Client: The target is a transthyretin-like family-containing protein from Strongyloides, and the binder is a nanobody; both are numbered sequentially along the chains shown.
Target sequence: MQSIGVRGILKCGNEPASNVHVKLIDEDRGPDSDDLLDSSYTDHDGKFQLSGHAYELTNIDVELHILHDCNNNGKTCQREWLIRIPEKYISQDREPKKFINLGTLNLEVELEQEDKECK
Starting nanobody sequence: QVKLEESGGGSVQAGGSLRLSCAASGHTYRARSMGWFRQVPGKEREGVARIFIRRGDTWYADSVRDRFTISQDNAKNTVYLQMNSLKLEDTAIYYCTLRLSPSSSEKSSIEVWGQGTQVTVSS

Modelled complex:
Amino acid sequence: MQSIGVRGILKCGNEPASNVHVKLIDEDRGPDSDDLLDSSYTDHDGKFQLSGHAYELTNIDVELHILHDCNNNGKTCQREWLIRIPEKYISQDREPKKFINLGTLNLEVELEQEDKECK
Amino acid sequence: QVKLEESGGGSVQAGGSLRLSCAASGHTYRARSMGWFRQVPGKEREGVARIFIRRGDTWYADSVRDRFTISQDNAKNTVYLQMNSLKLEDTAIYYCTLRLSPSSSEKSSIEVWGQGTQVTVSS
Repeated sequence: MQSIGVRGILKCGNEPASNVHVKLIDEDRGPDSDDLLDSSYTDHDGKFQLSGHAYELTNIDVELHILHDCNNNGKTCQREWLIRIPEKYISQDREPKKFINLGTLNLEVELEQEDKECK
Repeated sequence: QVKLEESGGGSVQAGGSLRLSCAASGHTYRARSMGWFRQVPGKEREGVARIFIRRGDTWYADSVRDRFTISQDNAKNTVYLQMNSLKLEDTAIYYCTLRLSPSSSEKSSIEVWGQGTQVTVSS
């Protein structure tokens, strides 16, 4: 049994980034499927907290996906940040022993390899 | 909808080589990795190789490690499978796959499948 917990605060410039879709994904490096561990939206203050667990013999490979519209100029395809969570934050219990705190992230930043998700 | 176009299959003598290609078109924004499965008639499909589009990391089944090499051309959304030192047991239908990350309404990733291409290795 492996678990992971992730929290942080999102902003767009000086304003909280509320209602931003955040997903916690367990990515399989081999032939098996990837799994959604948790999904949520940031609150009025831009805060989020996600946690999930998986039954796997090897360490899970966890990504946080942030789907947002900060500086997206009304485009229909949303910007997507993909953040790999270090293995040291994976707990060997159903509940995470600690949450990785990503701090405050300003979504105005353009990542060299950010993605897009279209409706 | 995503479409996969496979090419490069065919017949070859044992010890020979083949190169498979798979081009992805359509909505690939959620695409995380591409890879290959194979199936011998009457048996279950098995994973062969996979490449993660962004990082370039690879995975290989033990039966093909060091003989097969997966690579990509990101500008063309295309992956290649170089199959060297082919053996009779490599004879199968090879399917290109593309893995889409799960959404909040999907508990697991979605695997998109090509039509398959026959690889036949003869003595």
The structures and the verdicts on binding here are all computed by structure prediction; none has been measured at the bench. The first design is T28I + S104D. What do those residues do beforehand?

Consultant: Thr28, in CDR1, has no steady contact with the target. Ser104, in CDR3, only grazes the target's His21, Leu36 and Ser39. The double mutant is a better predicted binder than the start, so it becomes the working design. Asp104 now hydrogen-bonds to His21 and Ser39, and the binder's Lys107 also settles against Leu36. An acidic side chain plausibly suits that polar pair better than a small hydroxyl. Ile28 still touches nothing steadily, but the two mutations are not separated, so neither can claim the gain.

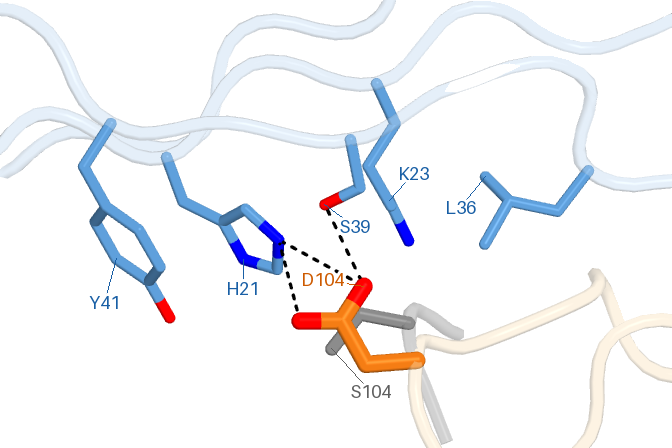
S104D in close-up, with the old side chain in gray, the new one in orange and the target's His21, Lys23, Leu36, Ser39 and Tyr41 in blue. In every panel, a dashed line is a polar contact in that particular model; a bond that most other predictions lack is treated as absent in the text.

Client: Next is F52I + D104L + S108D. Phe52, in CDR2, lies against the target's Glu27 and Arg29, Asp104 has its hydrogen bonds to His21 and Ser39, and Ser108, in CDR3, hydrogen-bonds to Asp35. How does the triple change fare?

Consultant: Predicted affinity decreases sharply, and the working design stays as it was. The model no longer places the three new residues with any confidence, so there are no new contacts to read. One likely problem is charge: Asp108 would put a second acid beside the target's Asp35. Leu104 also cannot replace the hydrogen bonds of Asp104, but the prediction does not say which mutation does the most harm.

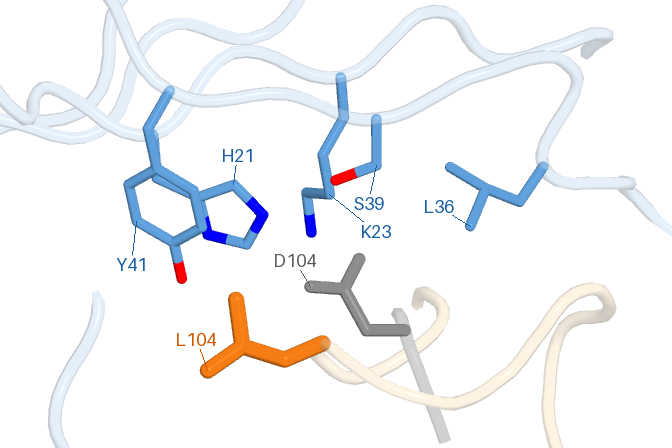
D104L laid onto the earlier design's pose, with the target's His21, Lys23, Leu36, Ser39 and Tyr41.

Client: What about R50W + D57G, both in CDR2?

Consultant: In the working design, Arg50's side chain hydrogen-bonds to the backbone of the target's Gly30, while Asp57 rests against Arg29 and forms a salt bridge with it. With both replaced, the design comes out far behind in the prediction and is dropped. Trp50 still covers Gly30, but by contact alone, and Gly57 reaches nothing steadily. The likeliest cost is that Arg29 loses its acidic partner, though the tryptophan may share the blame.

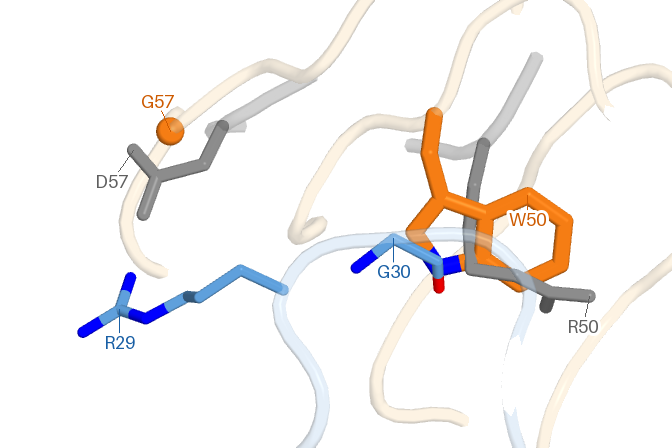
R50W + D57G beside the target's Arg29 and Gly30.

Client: Now K107Q + S109G, in CDR3. Lys107 pairs backbone to backbone with the target's Leu36 and lies against it. Ser109 pairs the same way with Asp34, touches its side, and adds a side-chain hydrogen bond to Asp34's backbone. Does the pair of mutations help?

Consultant: No, it is a poorer predicted binder, and the working design is kept. Gln107 reproduces both of the lysine's contacts. Gly109 keeps only the backbone pairing, since it has no side chain to supply the rest. That makes the loss at 109 the more visible suspect, without clearing Gln107.

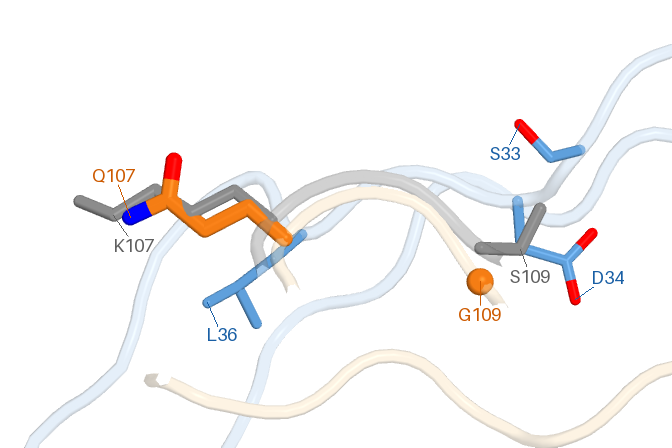
K107Q + S109G along the target's Ser33, Asp34 and Leu36.

Client: S101F puts a large aromatic in CDR3, where Ser101 makes only slight contact with the target's His65. Is there room to gain?

Consultant: The prediction puts this one behind the working design, which remains in place. Yet the contacts look richer: Phe101 lies against His65, and the binder's Arg32 now leans on Glu27. Nothing in those contacts explains the drop. The lesson is simply that more contact is not always better predicted binding.

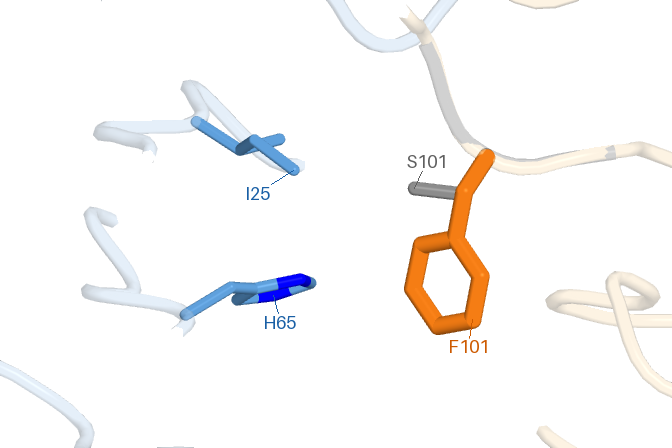
S101F near the target's Ile25 and His65.

Client: F52H returns to position 52, this time alone. Phe52 is still against Glu27 and Arg29. What does histidine do?

Consultant: It comes out ahead, and F52H is carried forward. His52 gives up the contact with Arg29 but hydrogen-bonds to Glu27. The neighbouring Arg55 also gains a salt bridge with Asp61 and contact with Arg84. A polar ring that can hydrogen-bond probably suits an acidic neighbour better than a purely hydrophobic one.

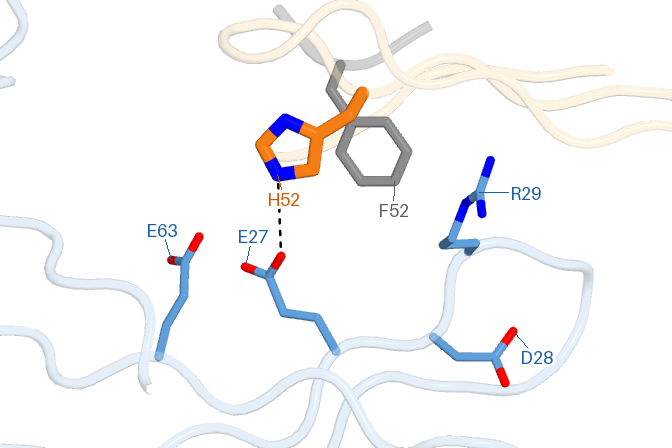
F52H with the target's Glu27, Asp28, Arg29 and Glu63.

Client: And S108T? Ser108 is the residue hydrogen-bonded to the target's Asp35.

Consultant: Predicted affinity is essentially unchanged, so the working design keeps its serine. Thr108 makes the same hydrogen bond to Asp35. Both residues carry a hydroxyl, which probably explains why the swap is neutral.

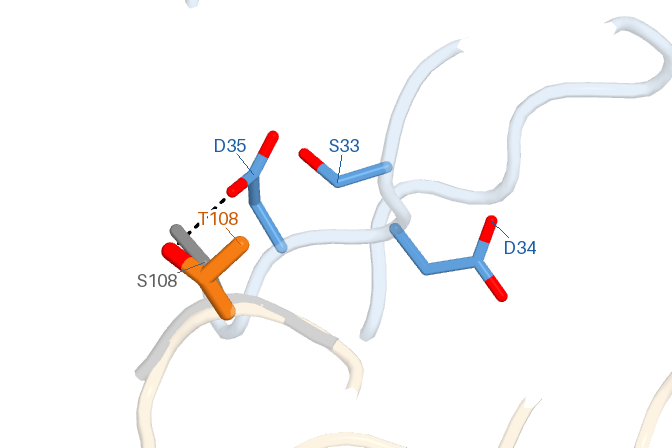
S108T beside the target's Ser33, Asp34 and Asp35.

Client: R55I removes a charge from CDR2. Arg55 forms salt bridges with the target's Glu27, Asp61 and Glu63, but it also sits close to Arg84, a like charge. Which matters more?

Consultant: On its own, the mutation makes a poorer predicted binder, and Arg55 stays. Ile55 merely brushes Glu63 and Arg84. Around it, Arg32 trades its salt bridges with Glu27 and Glu63 for one with Glu80, His52 hydrogen-bonds to Glu63, and Asp57 pairs with Arg84. Those new contacts do not seem to repay the loss of a positive charge among three acids.

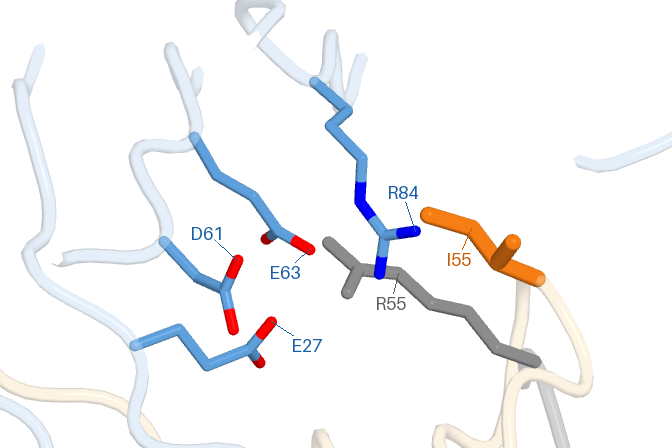
R55I among the target's Glu27, Asp61, Glu63 and Arg84.

Client: Y29F + E106Y is next. Tyr29, in CDR1, rests against the target's Cys118, and Glu106, in CDR3, has no steady contact.

Consultant: This design falls behind in the prediction, and the working design is unchanged. Phe29 still covers Cys118, and Tyr106 still finds no steady partner. The listed contacts therefore give no reason for the drop, and the two mutations cannot be told apart.

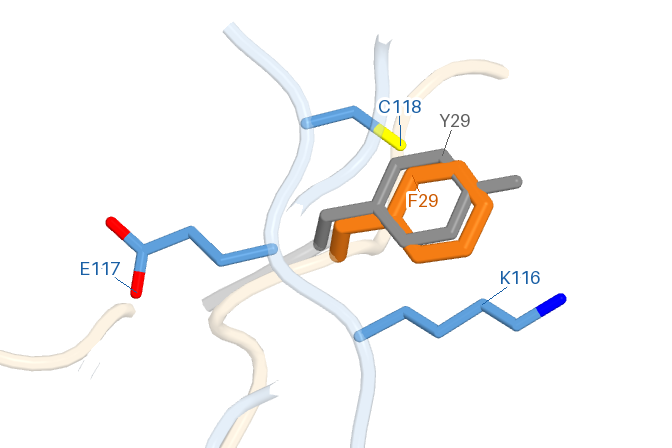
Y29F near the target's Lys116, Glu117 and Cys118.

Client: Then R32S + R55I + S108T. Arg32, in CDR1, has salt bridges with Glu27 and Glu63. Arg55 holds Glu27, Asp61 and Glu63, near Arg84, and Ser108 holds Asp35. Two arginines leave at once. What happens?

Consultant: Predicted affinity increases, and all three mutations enter the working design. Ser32 has only a glancing contact with Asp34, but Ile55 now lies against Leu82, a hydrophobic match that R55I alone did not achieve. Thr108 keeps its bond to Asp35. Elsewhere, Tyr29 reaches Glu117, Arg30 makes a backbone hydrogen bond to Glu117 in place of its earlier contact there, and His52 rests against Glu27. Since R55I alone loses and S108T alone is neutral, the gain seems to depend on R32S or on the combination; R32S is never tried by itself.

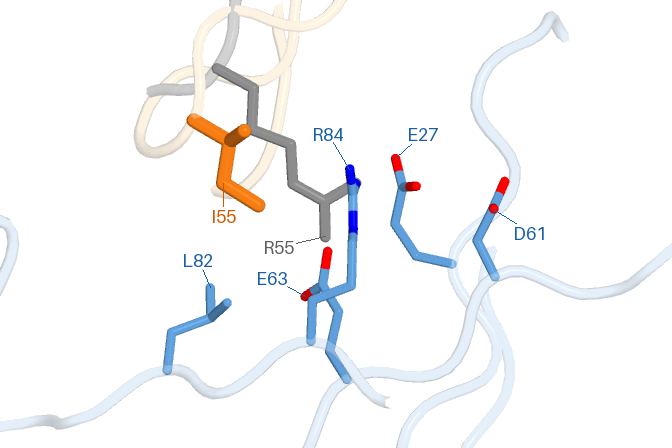
R55I with the target's Glu27, Asp61, Glu63, Leu82 and Arg84.

Client: K107R + S109A goes back to the CDR3 edge. Lys107 still pairs with Leu36 and lies against it, and Ser109 still holds Asp34 through both backbone and side chain. Is this gentler pair tolerated?

Consultant: Not according to the prediction, which ranks it below the working design. Arg107 keeps the lysine's contacts. Ala109 keeps the backbone pairing and the contact with Asp34, and its backbone gains a hydrogen bond to Ser33, but the side-chain hydrogen bond is gone. Asp104 also lets go of His21. The missing hydroxyl at 109 is a plausible cause, though not an isolated one.

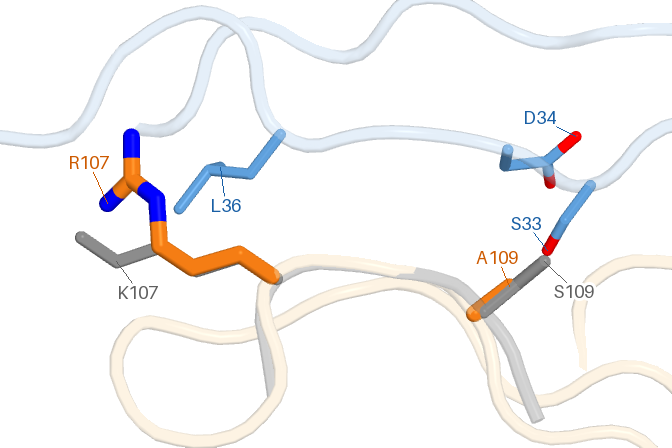
K107R + S109A along the target's Ser33, Asp34 and Leu36.

Client: Y29S + H52F + D57E touches three sites. Tyr29 covers Glu117, Cys118 and Lys119; His52 rests against Glu27 and hydrogen-bonds to Glu63; Asp57 has a salt bridge with Arg84. What does the model say?

Consultant: It is a much poorer predicted binder, and nothing is carried forward. Ser29 has only faint contact with Lys116, Glu117 and Cys118, and Arg30 loses its backbone hydrogen bond to Glu117. Phe52 shifts to Asp28 and Arg29, while Glu57 pairs with Arg29 instead of Arg84. Arg54 moves its salt bridge from Glu80 to Asp115. The loss of an aromatic at 29 and of a polar ring at 52 probably both count, but the shares are unknown.

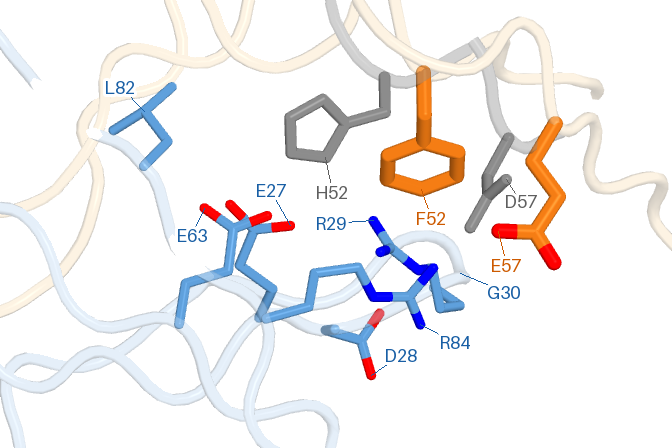
H52F + D57E with the target's Glu27, Asp28, Arg29, Gly30, Glu63, Leu82 and Arg84.

Client: R54F + D57Y + K107L swaps three charged residues for hydrophobic or aromatic ones. Arg54 has a salt bridge with Glu80 and lies against Leu82 and Asp115; Asp57 pairs with Arg84; Lys107 holds Leu36. Does the extra bulk pay?

Consultant: It does not: predicted affinity decreases by a large margin, and the working design stands. Phe54 covers Leu82, Gln113, Glu114 and Asp115, and Tyr57 both touches and hydrogen-bonds to Arg29 and Arg84. Leu107 keeps only its backbone pairing. New hydrogen bonds appear from Arg50, His52 and Arg99, while Tyr29 loses Glu117 and Lys119, and Arg30 its bond to Glu117. The simplest inference is that surface area does not replace the lost salt bridges with Glu80 and Arg84.

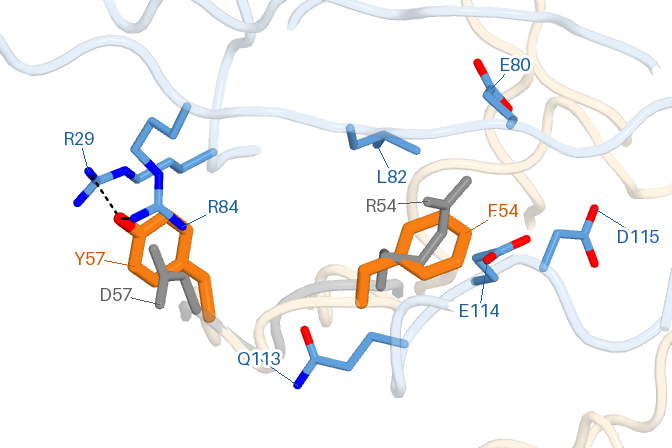
R54F + D57Y with the target's Arg29, Glu80, Leu82, Arg84, Gln113, Glu114 and Asp115.

Client: I55R puts the arginine back, now with Ser32 beside it in the working design. Ile55 lies against Leu82. Does the charge help this time?

Consultant: The reversal comes out behind, so Ile55 stays. Arg55 recovers its salt bridges with Glu27, Asp61 and Glu63, and its closeness to Arg84. His52 now hydrogen-bonds to Glu27 rather than Glu63, and Arg54 swaps Glu80 for Asp115. Losing the hydrophobic match with Leu82 may outweigh the regained charges. The preference at 55 thus depends on the rest of the binder.

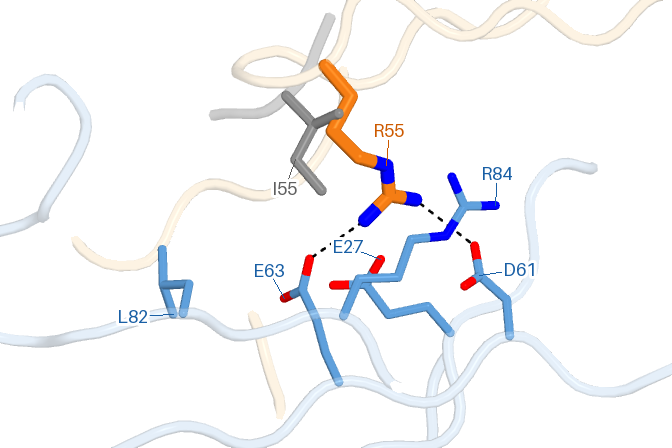
I55R among the target's Glu27, Asp61, Glu63, Leu82 and Arg84.

Client: And Y29R + K107R? Tyr29 covers Glu117, Cys118 and Lys119, and Lys107 pairs with Leu36 and rests on it.

Consultant: Another poorer predicted binder, so neither mutation is kept. Arg29 has only passing contact with Cys77, Gln78 and Lys119, and Arg30 again loses its backbone hydrogen bond to Glu117. Arg107 behaves like the lysine. A positive charge near Lys119 is a poor exchange for the tyrosine's broad ring, which probably explains at least part of the result.

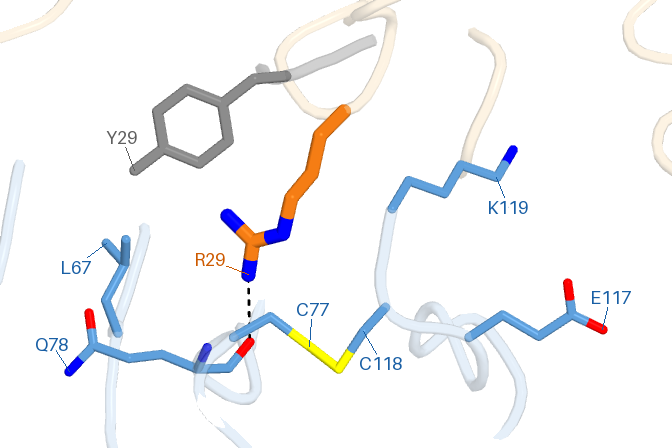
Y29R near the target's Leu67, Cys77, Gln78, Glu117, Cys118 and Lys119.

Client: Where does that leave the working design?

Consultant: The best design is the one carrying T28I + R32S + F52H + R55I + S104D + S108T, predicted to bind far better than the start.
Final nanobody sequence: QVKLEESGGGSVQAGGSLRLSCAASGHIYRASSMGWFRQVPGKEREGVARIHIRIGDTWYADSVRDRFTISQDNAKNTVYLQMNSLKLEDTAIYYCTLRLSPSDSEKTSIEVWGQGTQVTVSS

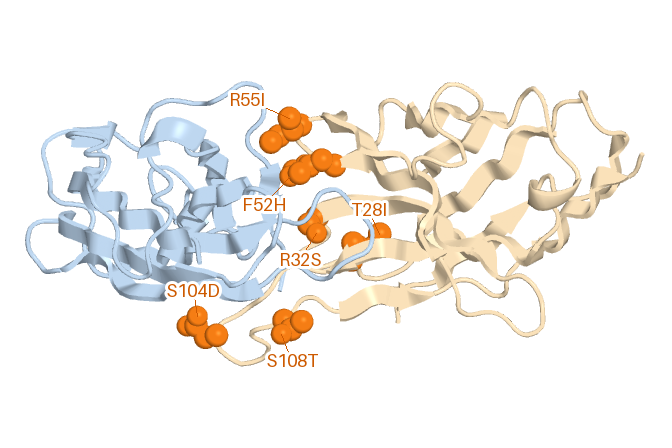
The whole final complex, with the target in pale blue, the binder in pale orange and the side chains that differ from the start as orange spheres.

Client: What, then, does this target want from a binder?

Consultant: The predictions favor matching each patch with its own chemistry. Along the target's Asp34 to Leu36 stretch, CDR3 should keep its backbone pairing, with a small hydroxyl residue at 109 and serine or threonine at 108. Asp108 is best avoided beside Asp35. Position 104 favors an acid facing His21 and Ser39, although its gain arrived together with T28I.

In CDR2, histidine at 52 suits Glu27 and Glu63, and this is the clearest single lesson, because F52H was tested alone. Arg54 suits Glu80, and Asp57 suits the arginines at 29 and 84; every replacement tried at either position sat in a much poorer design, always alongside other mutations. Position 55 favors isoleucine against Leu82 when Ser32 is present, but arginine when Arg32 is.

In CDR1, tyrosine at 29 looks worth keeping against Glu117 and Cys118, since phenylalanine, serine and arginine all appeared in poorer designs, though never alone. Lysine at 107 is likewise the safe choice, with the same doubt. Last, avoid adding bulk for its own sake: Phe101 gained contact and still lost predicted affinity.